A nanobody against a DUF4123 domain-containing protein

The target is a DUF4123 domain-containing protein from Xanthomonadaceae, possibly a single domain of it: MDYALIDAAASPDAAPALQPYMEAGLARSLFERQPESSLADAGPWLVVLDGHAGLRHLLHVMDRRPGAVARLGADVGFEALFDHLEGCLDLRLADGSLAMFRFWDGRALYRVWQLLTPAQRKAFFGPVTRWSVRLQGQMWELDRSQLETSDA

The starting binder is a nanobody: QVQLVESGGGSVQAGGSLRLSCAASGVTSSIAAMGWFRQAPGKQREFVAAILLRDGSTYYADSVKGRFTITRDNAKNTMYLQMDSLKPEDTAVYYCNANVRVGRRTLKRYWGQGTQVTVSS

Computed backbone of the complex, before any changes:
């Protein structure tokens, strides 16, 4: 299954365009059940890519913003992927405190990725098989199979 | 709060047609959308079609677009899925779904019991 993860803060048009898909059960804000729920419209949105031809223009425009759209492959359905990503919002630091992991911002993900251990990268991926995002005109692509070979 | 009852499933040869029905009852005033999902043995439940109650807009999975048509009878709180040009790959249990608004950005999903569709080659 193919999904998009959209940083709705990157465009004022994003949340309005996503409302019909949310109503149809094809899109959800990762903040809807979080303390940040008052900001859910401008937060990260998970979107099913199948059946979303009407979002093609929005995604094309947002791809011009570095890190604003990630394209994901996963071996689970929408709700299971949503639960996994929602569970990734908090990153436990070495001192035991929690910080927000802004993985939907591709620039932030790129920086944090460099600091993650192989075990942490594998846990973050979970059911995700492929993660791609445009950074400054180039595609940064991650594949679950690369995580398994990097442990060797 | 919302009960969904599917009907109209069955067996048909490839190229045939079926029409599924889903009747909604209970507290139906907050339904934002209704739709169909399907699950084949050993596979994940997948989206098939949806209709928004606010404006009647429809959405289809790419695999069924042009073959399936979702409609709704507002007076009866009943949704239909007309399935034409059926293929063996359409064989699955079809689940009716209603998405009920419970907050500004929050929906609760209700499911029917499912109805079997079998397409033989």
């Amino acid at each position: 299954m193919d999904y998009a993860l959209i940083d709705a803060a990157a465009s004022p048009d994003a949340a309005p365009a996503l409302q019909p898909y949310m109503e149809a059960g094809l899109a959800r804000s990762l903040f809807e059940r979080q303390p940040e729920s008052s900001l859910a419209d401008a937060g990260p949105w998970l979107v099913v890519l199948d059946g979303h031809a009407g979002l093609r223009h929005l995604l094309h425009v947002m791809d011009r913003r570095p890190g604003a759209v990630a394209r994901l492959g996963a071996d689970v359905g929408f709700e299971a992927l949503f639960d996994h990503l929602e569970g990734c919002l908090d990153l436990r630091l070495a001192d035991g405190s929690l910080a927000m992991f802004r993985f939907w911002d591709g620039r932030a993900l790129y920086r944090v990725w460099q600091l993650l251990t192989p075990a942490q990268r594998k846990a973050f991926f979970g059911p995700v098989t492929r993660w791609s995002v445009r950074l400054q005109g180039q595609m940064w692509e991650l594949d679950r199979s690369q995580l398994e070979t990097s442990d060797a | 709060q919302v009960q969904l009852v599917e009907s109209g499933g069955g067996s048909v040869q490839a190229g045939g047609s079926l029409r599924l029905s889903c009747a909604a009852s209970g507290v139906t005033s907050s339904i934002a959308a209704m739709g169909w999902f399907r699950q084949a043995p050993g596979k994940q439940r997948e989206f098939v079609a949806a209709i928004l109650l606010r404006d009647g807009s429809t959405y289809y999975a790419d695999s069924v677009k042009g073959r399936f048509t979702i409609t709704r009878d507002n007076a009866k709180n009943t949704m239909y899925l007309q399935m034409d040009s059926l293929k063996p790959e359409d064989t699955a249990v079809y689940y009716c779904n209603a998405n009920v608004r419970v907050g500004r950005r929050t929906l609760k999903r209700y499911w029917g019991q499912g109805t079997q569709v079998t397409v033989s080659s």

Numbering is sequential along each chain, not by an antibody scheme. All structures and effects here are computed predictions, judged at the interface, and none is measured.

The binder's three CDR loops gather around the target helix carrying Glu23. Binder Ala32, Leu52 and Leu107 lie against that glutamate, while Arg54 and Arg101 form salt bridges with it. Farther out, binder Arg105 and Arg109 pair with target Asp41 and Glu79, and framework Phe47 rests on target Leu26. Each step alters the parent, the best design so far.

What is Arg105Lys likely to do to binding? Prediction: likely diminish it. In CDR3, Arg105 bridges to target Asp41, touches Ala40 and hydrogen-bonds to the backbone of Ser37. The lysine variant cannot be placed reliably. Lysine keeps the charge, so arginine's broad, flat tip, with its several hydrogen-bond donors, may matter too.

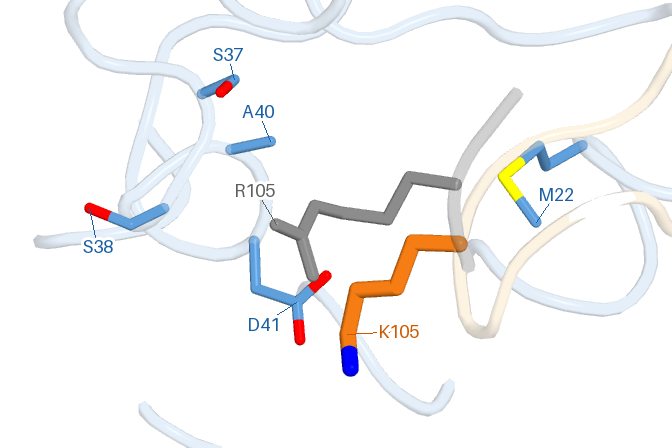
Arg105Lys near target Ser37, Ala40 and Asp41, with the old side chain gray, the new one orange and target residues blue. Dashes in these pictures mark polar contacts in a single prediction; some don't hold up in repeat predictions, and the text doesn't count them.

Can you explain what Leu107Pro does to binding? Prediction: it impairs binding severely. The CDR3 leucine lies against target Met22 and Glu23, and with proline no convincing complex emerges. Proline restricts the backbone and removes an amide hydrogen, which could distort the loop.

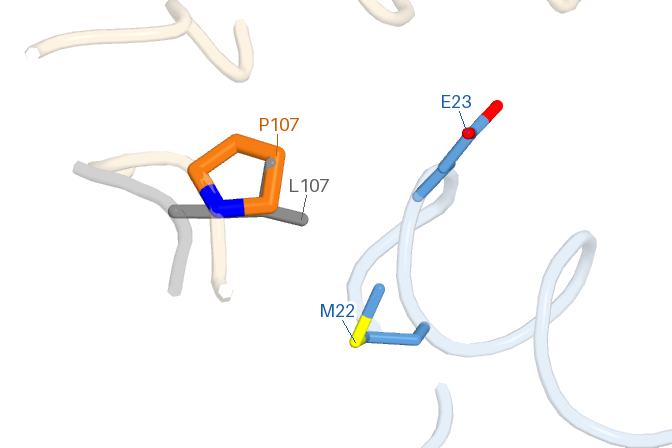
Leu107Pro beside target Met22 and Glu23.

Is binding worse or better with Ala32Lys? Prediction: much worse. This CDR1 alanine sits against target Glu23. An opposite charge looks attractive, yet the variant finds no dependable position. There may be too little room for a long side chain.

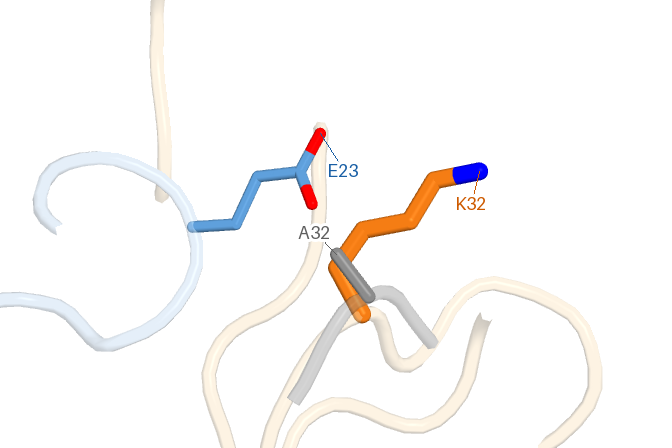
Ala32Lys next to target Glu23.

Should we expect Ala33Tyr to boost binding? Prediction: no, expect a steep decline. Ala33, also in CDR1, only grazes target Glu23 and Ala24, and the tyrosine variant's placement is uncertain. Light contact need not mean spare space, and the ring probably crowds the helix.

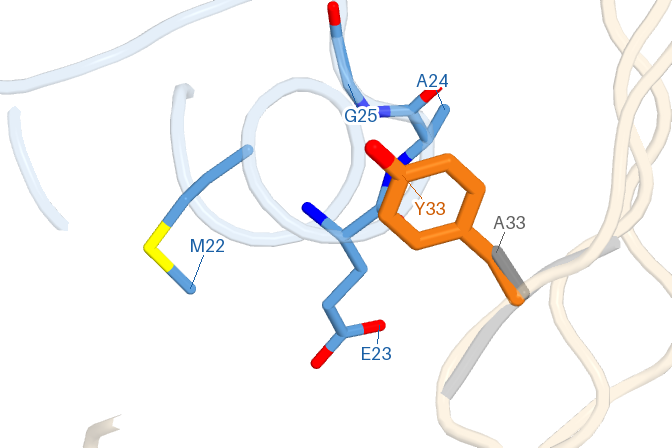
Ala33Tyr laid onto the parent's pose, near target Glu23 and Ala24.

Are Thr106Ser and Lys108Arg together tolerated without loss of affinity? Prediction: no, much affinity is lost. In CDR3, Thr106 brushes target Glu32 and Lys108 makes no lasting contact. These slight contacts do not explain why the variant fails to dock convincingly, and neither change can be singled out.

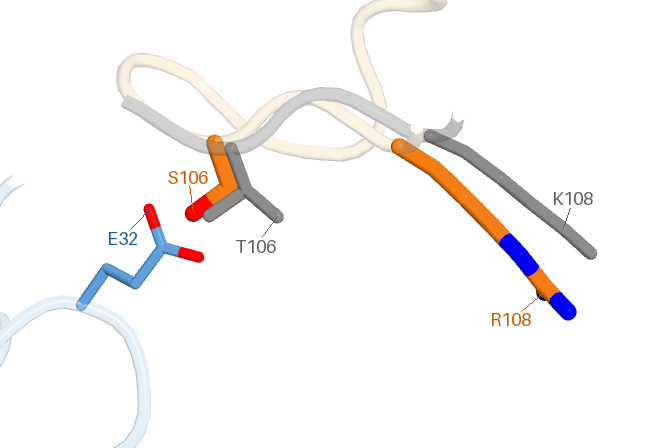
The Thr106Ser and Lys108Arg step, with target Glu32.

What is Ala32Gly likely to do to binding? Prediction: likely diminish it sharply. The methyl group facing target Glu23 disappears, and no trustworthy arrangement remains. Since lysine also fares badly here, alanine seems to offer a close fit, perhaps while steadying the loop.

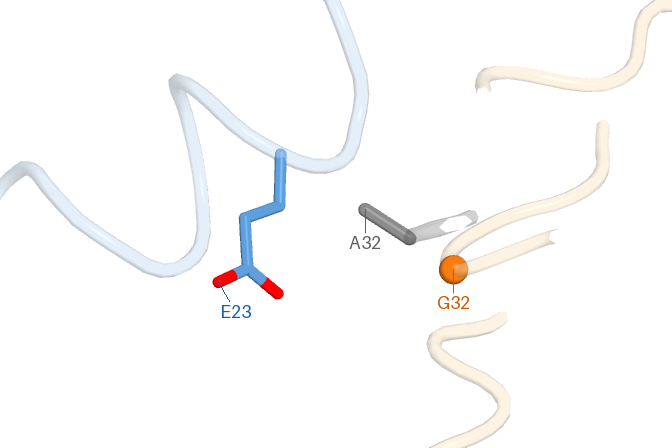
Ala32Gly next to target Glu23.

How does Tyr59Ser affect binding? Prediction: it greatly impairs binding. This CDR2 tyrosine rests on target Tyr21, whereas the serine variant has no clear place on the target. Serine keeps a hydroxyl but cannot supply a ring's broad surface, which is probably what this contact needs.

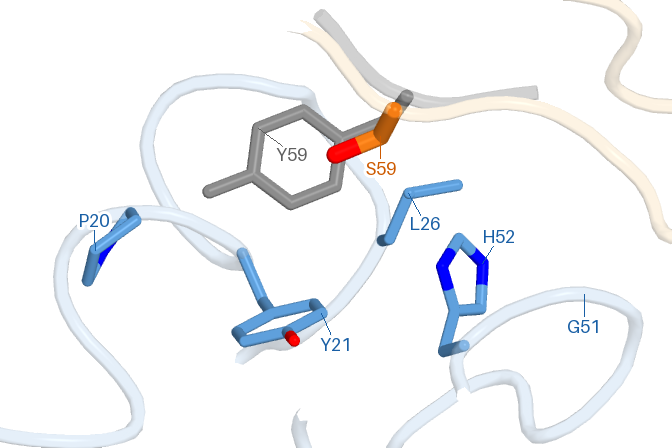
Tyr59Ser with target Pro20, Tyr21 and Leu26.

Is binding worse or better with Ala33Leu? Prediction: far worse. Alanine's faint touch on target Glu23 and Ala24 gives way to an unresolved complex. Aliphatic bulk does as poorly as aromatic bulk, suggesting that size is the difficulty.

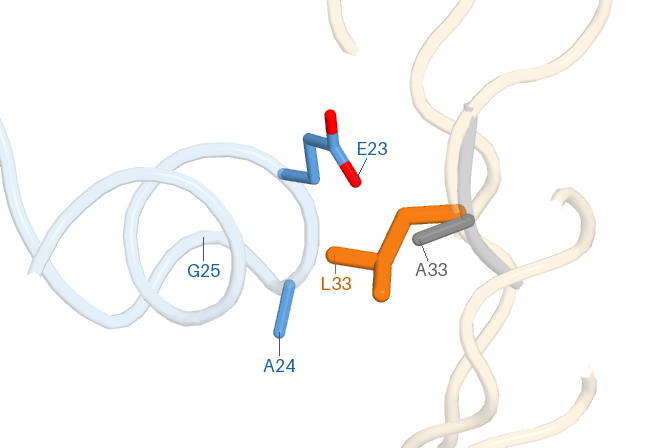
Ala33Leu laid onto the parent's pose, near target Glu23, Ala24 and Gly25.

Should we expect Ala33Gly with Met34Glu to boost binding? Prediction: yes, a boost is likely. Gly33 still grazes target Glu23 but no longer Ala24, and neither side chain at binder position 34 holds a contact. Elsewhere, binder Arg54 stops lying against Glu23, and Asn99 loses its hydrogen bond to the Ala24 backbone. These losses do not explain the gain. Glycine fits the idea that position 33 is cramped, but the credit belongs to the pair, and both changes enter the new parent.

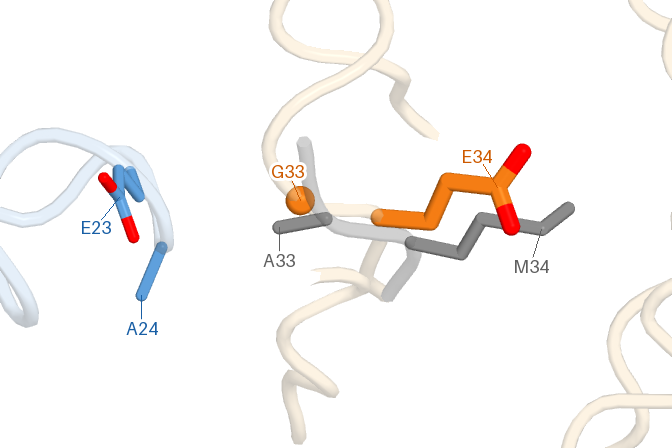
Ala33Gly and Met34Glu, with target Glu23 and Ala24.

Are Leu52Arg and Arg104Val together tolerated without loss of affinity? Prediction: no, the loss is large. Leu52 in CDR2 covers target Pro20, Glu23 and Ala24. Arginine keeps the first two and adds a salt bridge to Glu23, but gives up Ala24. In CDR3, Val104 loses the arginine's light touches on target Met22 and Asp41. Binder Gly33 gains a backbone hydrogen bond with Glu23, while Gln44 loses one to the backbone of target Asp75. Either change could be responsible, but a new salt bridge evidently guarantees nothing.

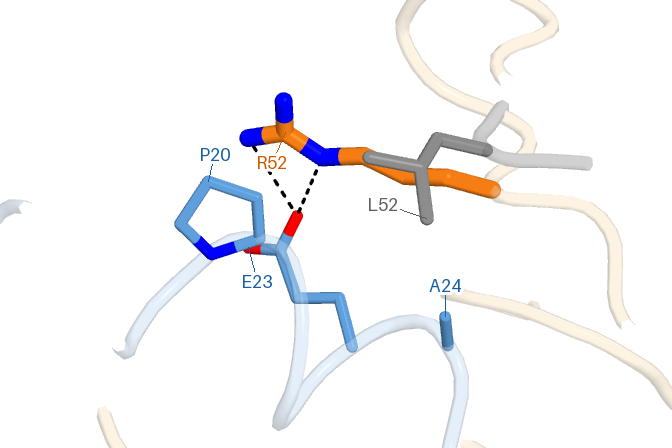
Leu52Arg with target Pro20, Glu23 and Ala24.

What is Leu107Val likely to do to binding? Prediction: likely enhance it. Valine keeps leucine's hydrophobic contact with target Met22. Nearby, the backbone of binder Arg104 gains a hydrogen bond to target Gln19, and Arg105 picks up Ala15, giving up some packing on Asp41 while keeping that salt bridge. A shorter side chain may let CDR3 settle against the helix without proline's backbone constraints. Val107 joins the parent.

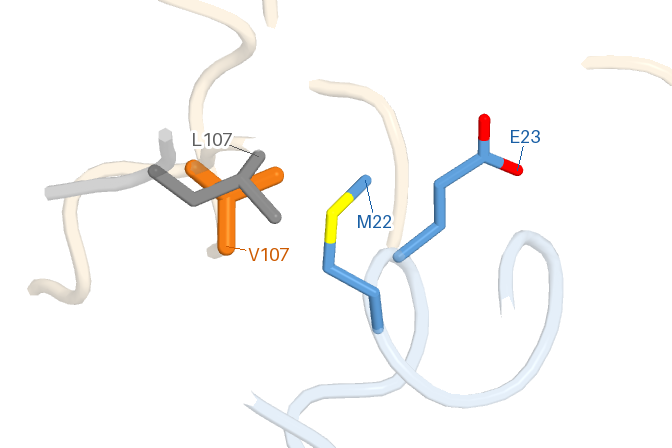
Leu107Val beside target Met22 and Glu23.

What do Ala32Lys and Arg109Gln together do to binding? Prediction: they impair it heavily. Ala32 contacts target Glu23. Arg109, in CDR3, lies across target Gly25, Phe78 and Glu79, hydrogen-bonding to the Gly25 backbone and forming a salt bridge with Glu79. The variant has no credible docking. Lys32 was already unfavorable alone, so this step says little about glutamine.

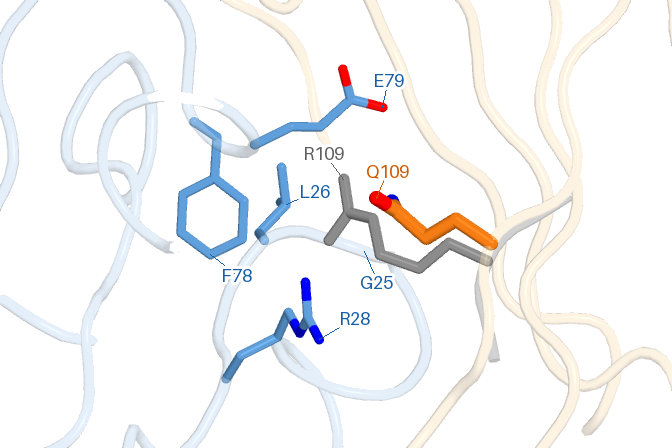
Arg109Gln with target Gly25, Phe78 and Glu79.

Is binding worse or better with Arg109Gln alone? Prediction: much worse. Even with Ala32 intact, the binder cannot be positioned with confidence. Glutamine can hydrogen-bond, but it is shorter and neutral, so it probably cannot replace an arginine that both spans target Gly25 and Phe78 and pairs with Glu79.

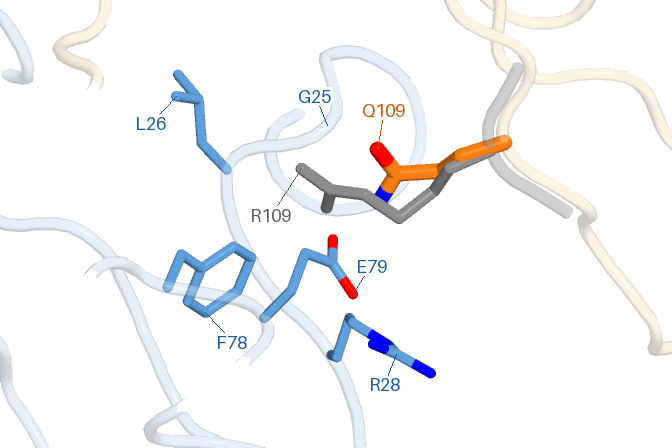
Arg109Gln laid onto the parent's pose, near target Gly25, Phe78 and Glu79.

Should we expect Leu52Met to boost binding? Prediction: no, expect a large decline. Methionine is also hydrophobic, yet the complex becomes ill-defined. The patch formed by target Pro20, Glu23 and Ala24 may suit leucine's compact, branched shape better than a longer, flexible chain.

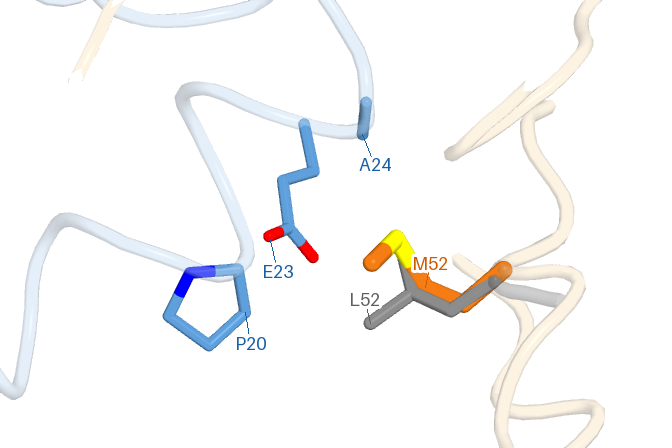
Leu52Met with target Pro20, Glu23 and Ala24.

Are Leu52Tyr and Val107Ile together tolerated without loss of affinity? Prediction: no, affinity falls steeply. Leu52 covers target Pro20, Glu23 and Ala24, Val107 meets Met22, and with both enlarged no reliable fit appears. Crowding around the helix is plausible, though the two effects cannot be separated.

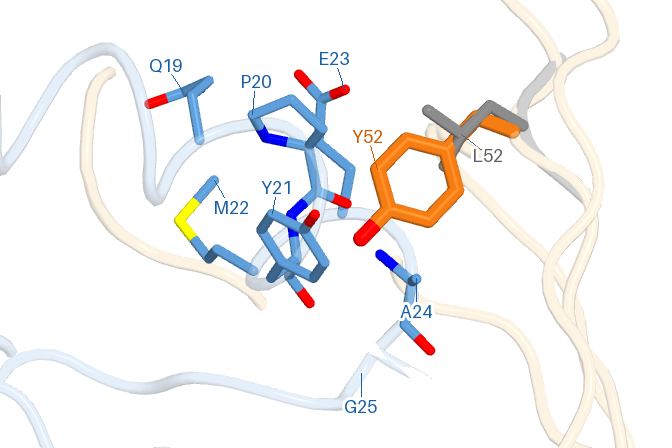
Leu52Tyr laid onto the parent's pose, along target Gln19 to Gly25.

What are Arg54Lys and Arg105Pro together likely to do to binding? Prediction: likely diminish it. In CDR2, Lys54 fails to keep arginine's salt bridge with target Glu23. Pro105 touches target Ala40, Asp41 and Trp45, but loses the Ala15 contact, the hydrogen bond to Gln19 and the salt bridge with Asp41. Binder Arg104 also loses its backbone bond to Gln19, while Arg109 gains contact with target Arg28. The missing polar links probably account for the decline, although neither change is isolated.

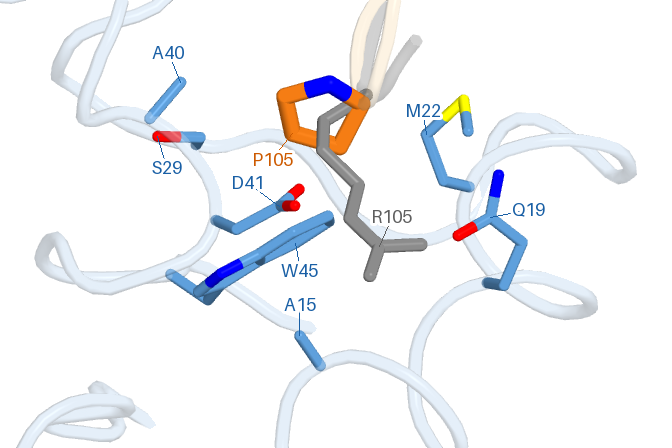
Arg105Pro with target Ala15, Gln19, Ala40, Asp41 and Trp45.

The best design overall carries Ala33Gly, Met34Glu and Leu107Val: QVQLVESGGGSVQAGGSLRLSCAASGVTSSIAGEGWFRQAPGKQREFVAAILLRDGSTYYADSVKGRFTITRDNAKNTMYLQMDSLKPEDTAVYYCNANVRVGRRTVKRYWGQGTQVTVSS

It is predicted to bind far better than the start, with moderate confidence in the modelled interface.

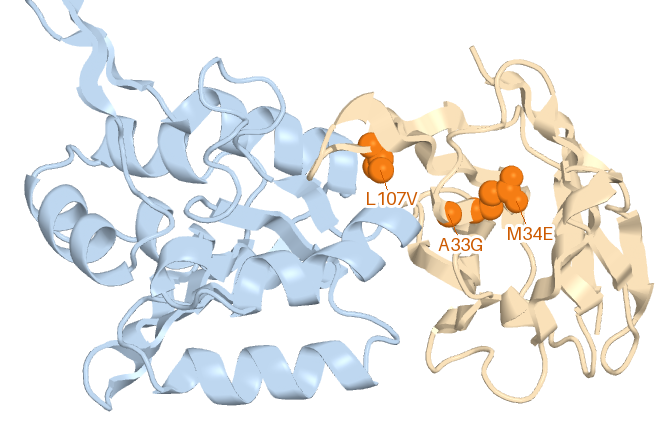
The final complex, with the target pale blue, the binder pale orange and side chains that differ from the start as orange spheres.

So what does this target want? The predictions favor a close fit around its helix from Gln19 to Ala24: alanine at binder position 32, leucine at 52, an aromatic ring at 59 against target Tyr21, and valine at 107 against Met22. Position 33 appears to need a very small residue, with glycine supported only alongside Glu34.

They also favor arginines facing the target's acidic residues, at binder position 105 for Asp41, at 109 for Glu79 and, less certainly, at 54 for Glu23. They disfavor bulk at 32 or 33, glycine at 32, proline at 107, and swaps that preserve only charge or hydrophobicity, such as lysine at 105 or methionine at 52.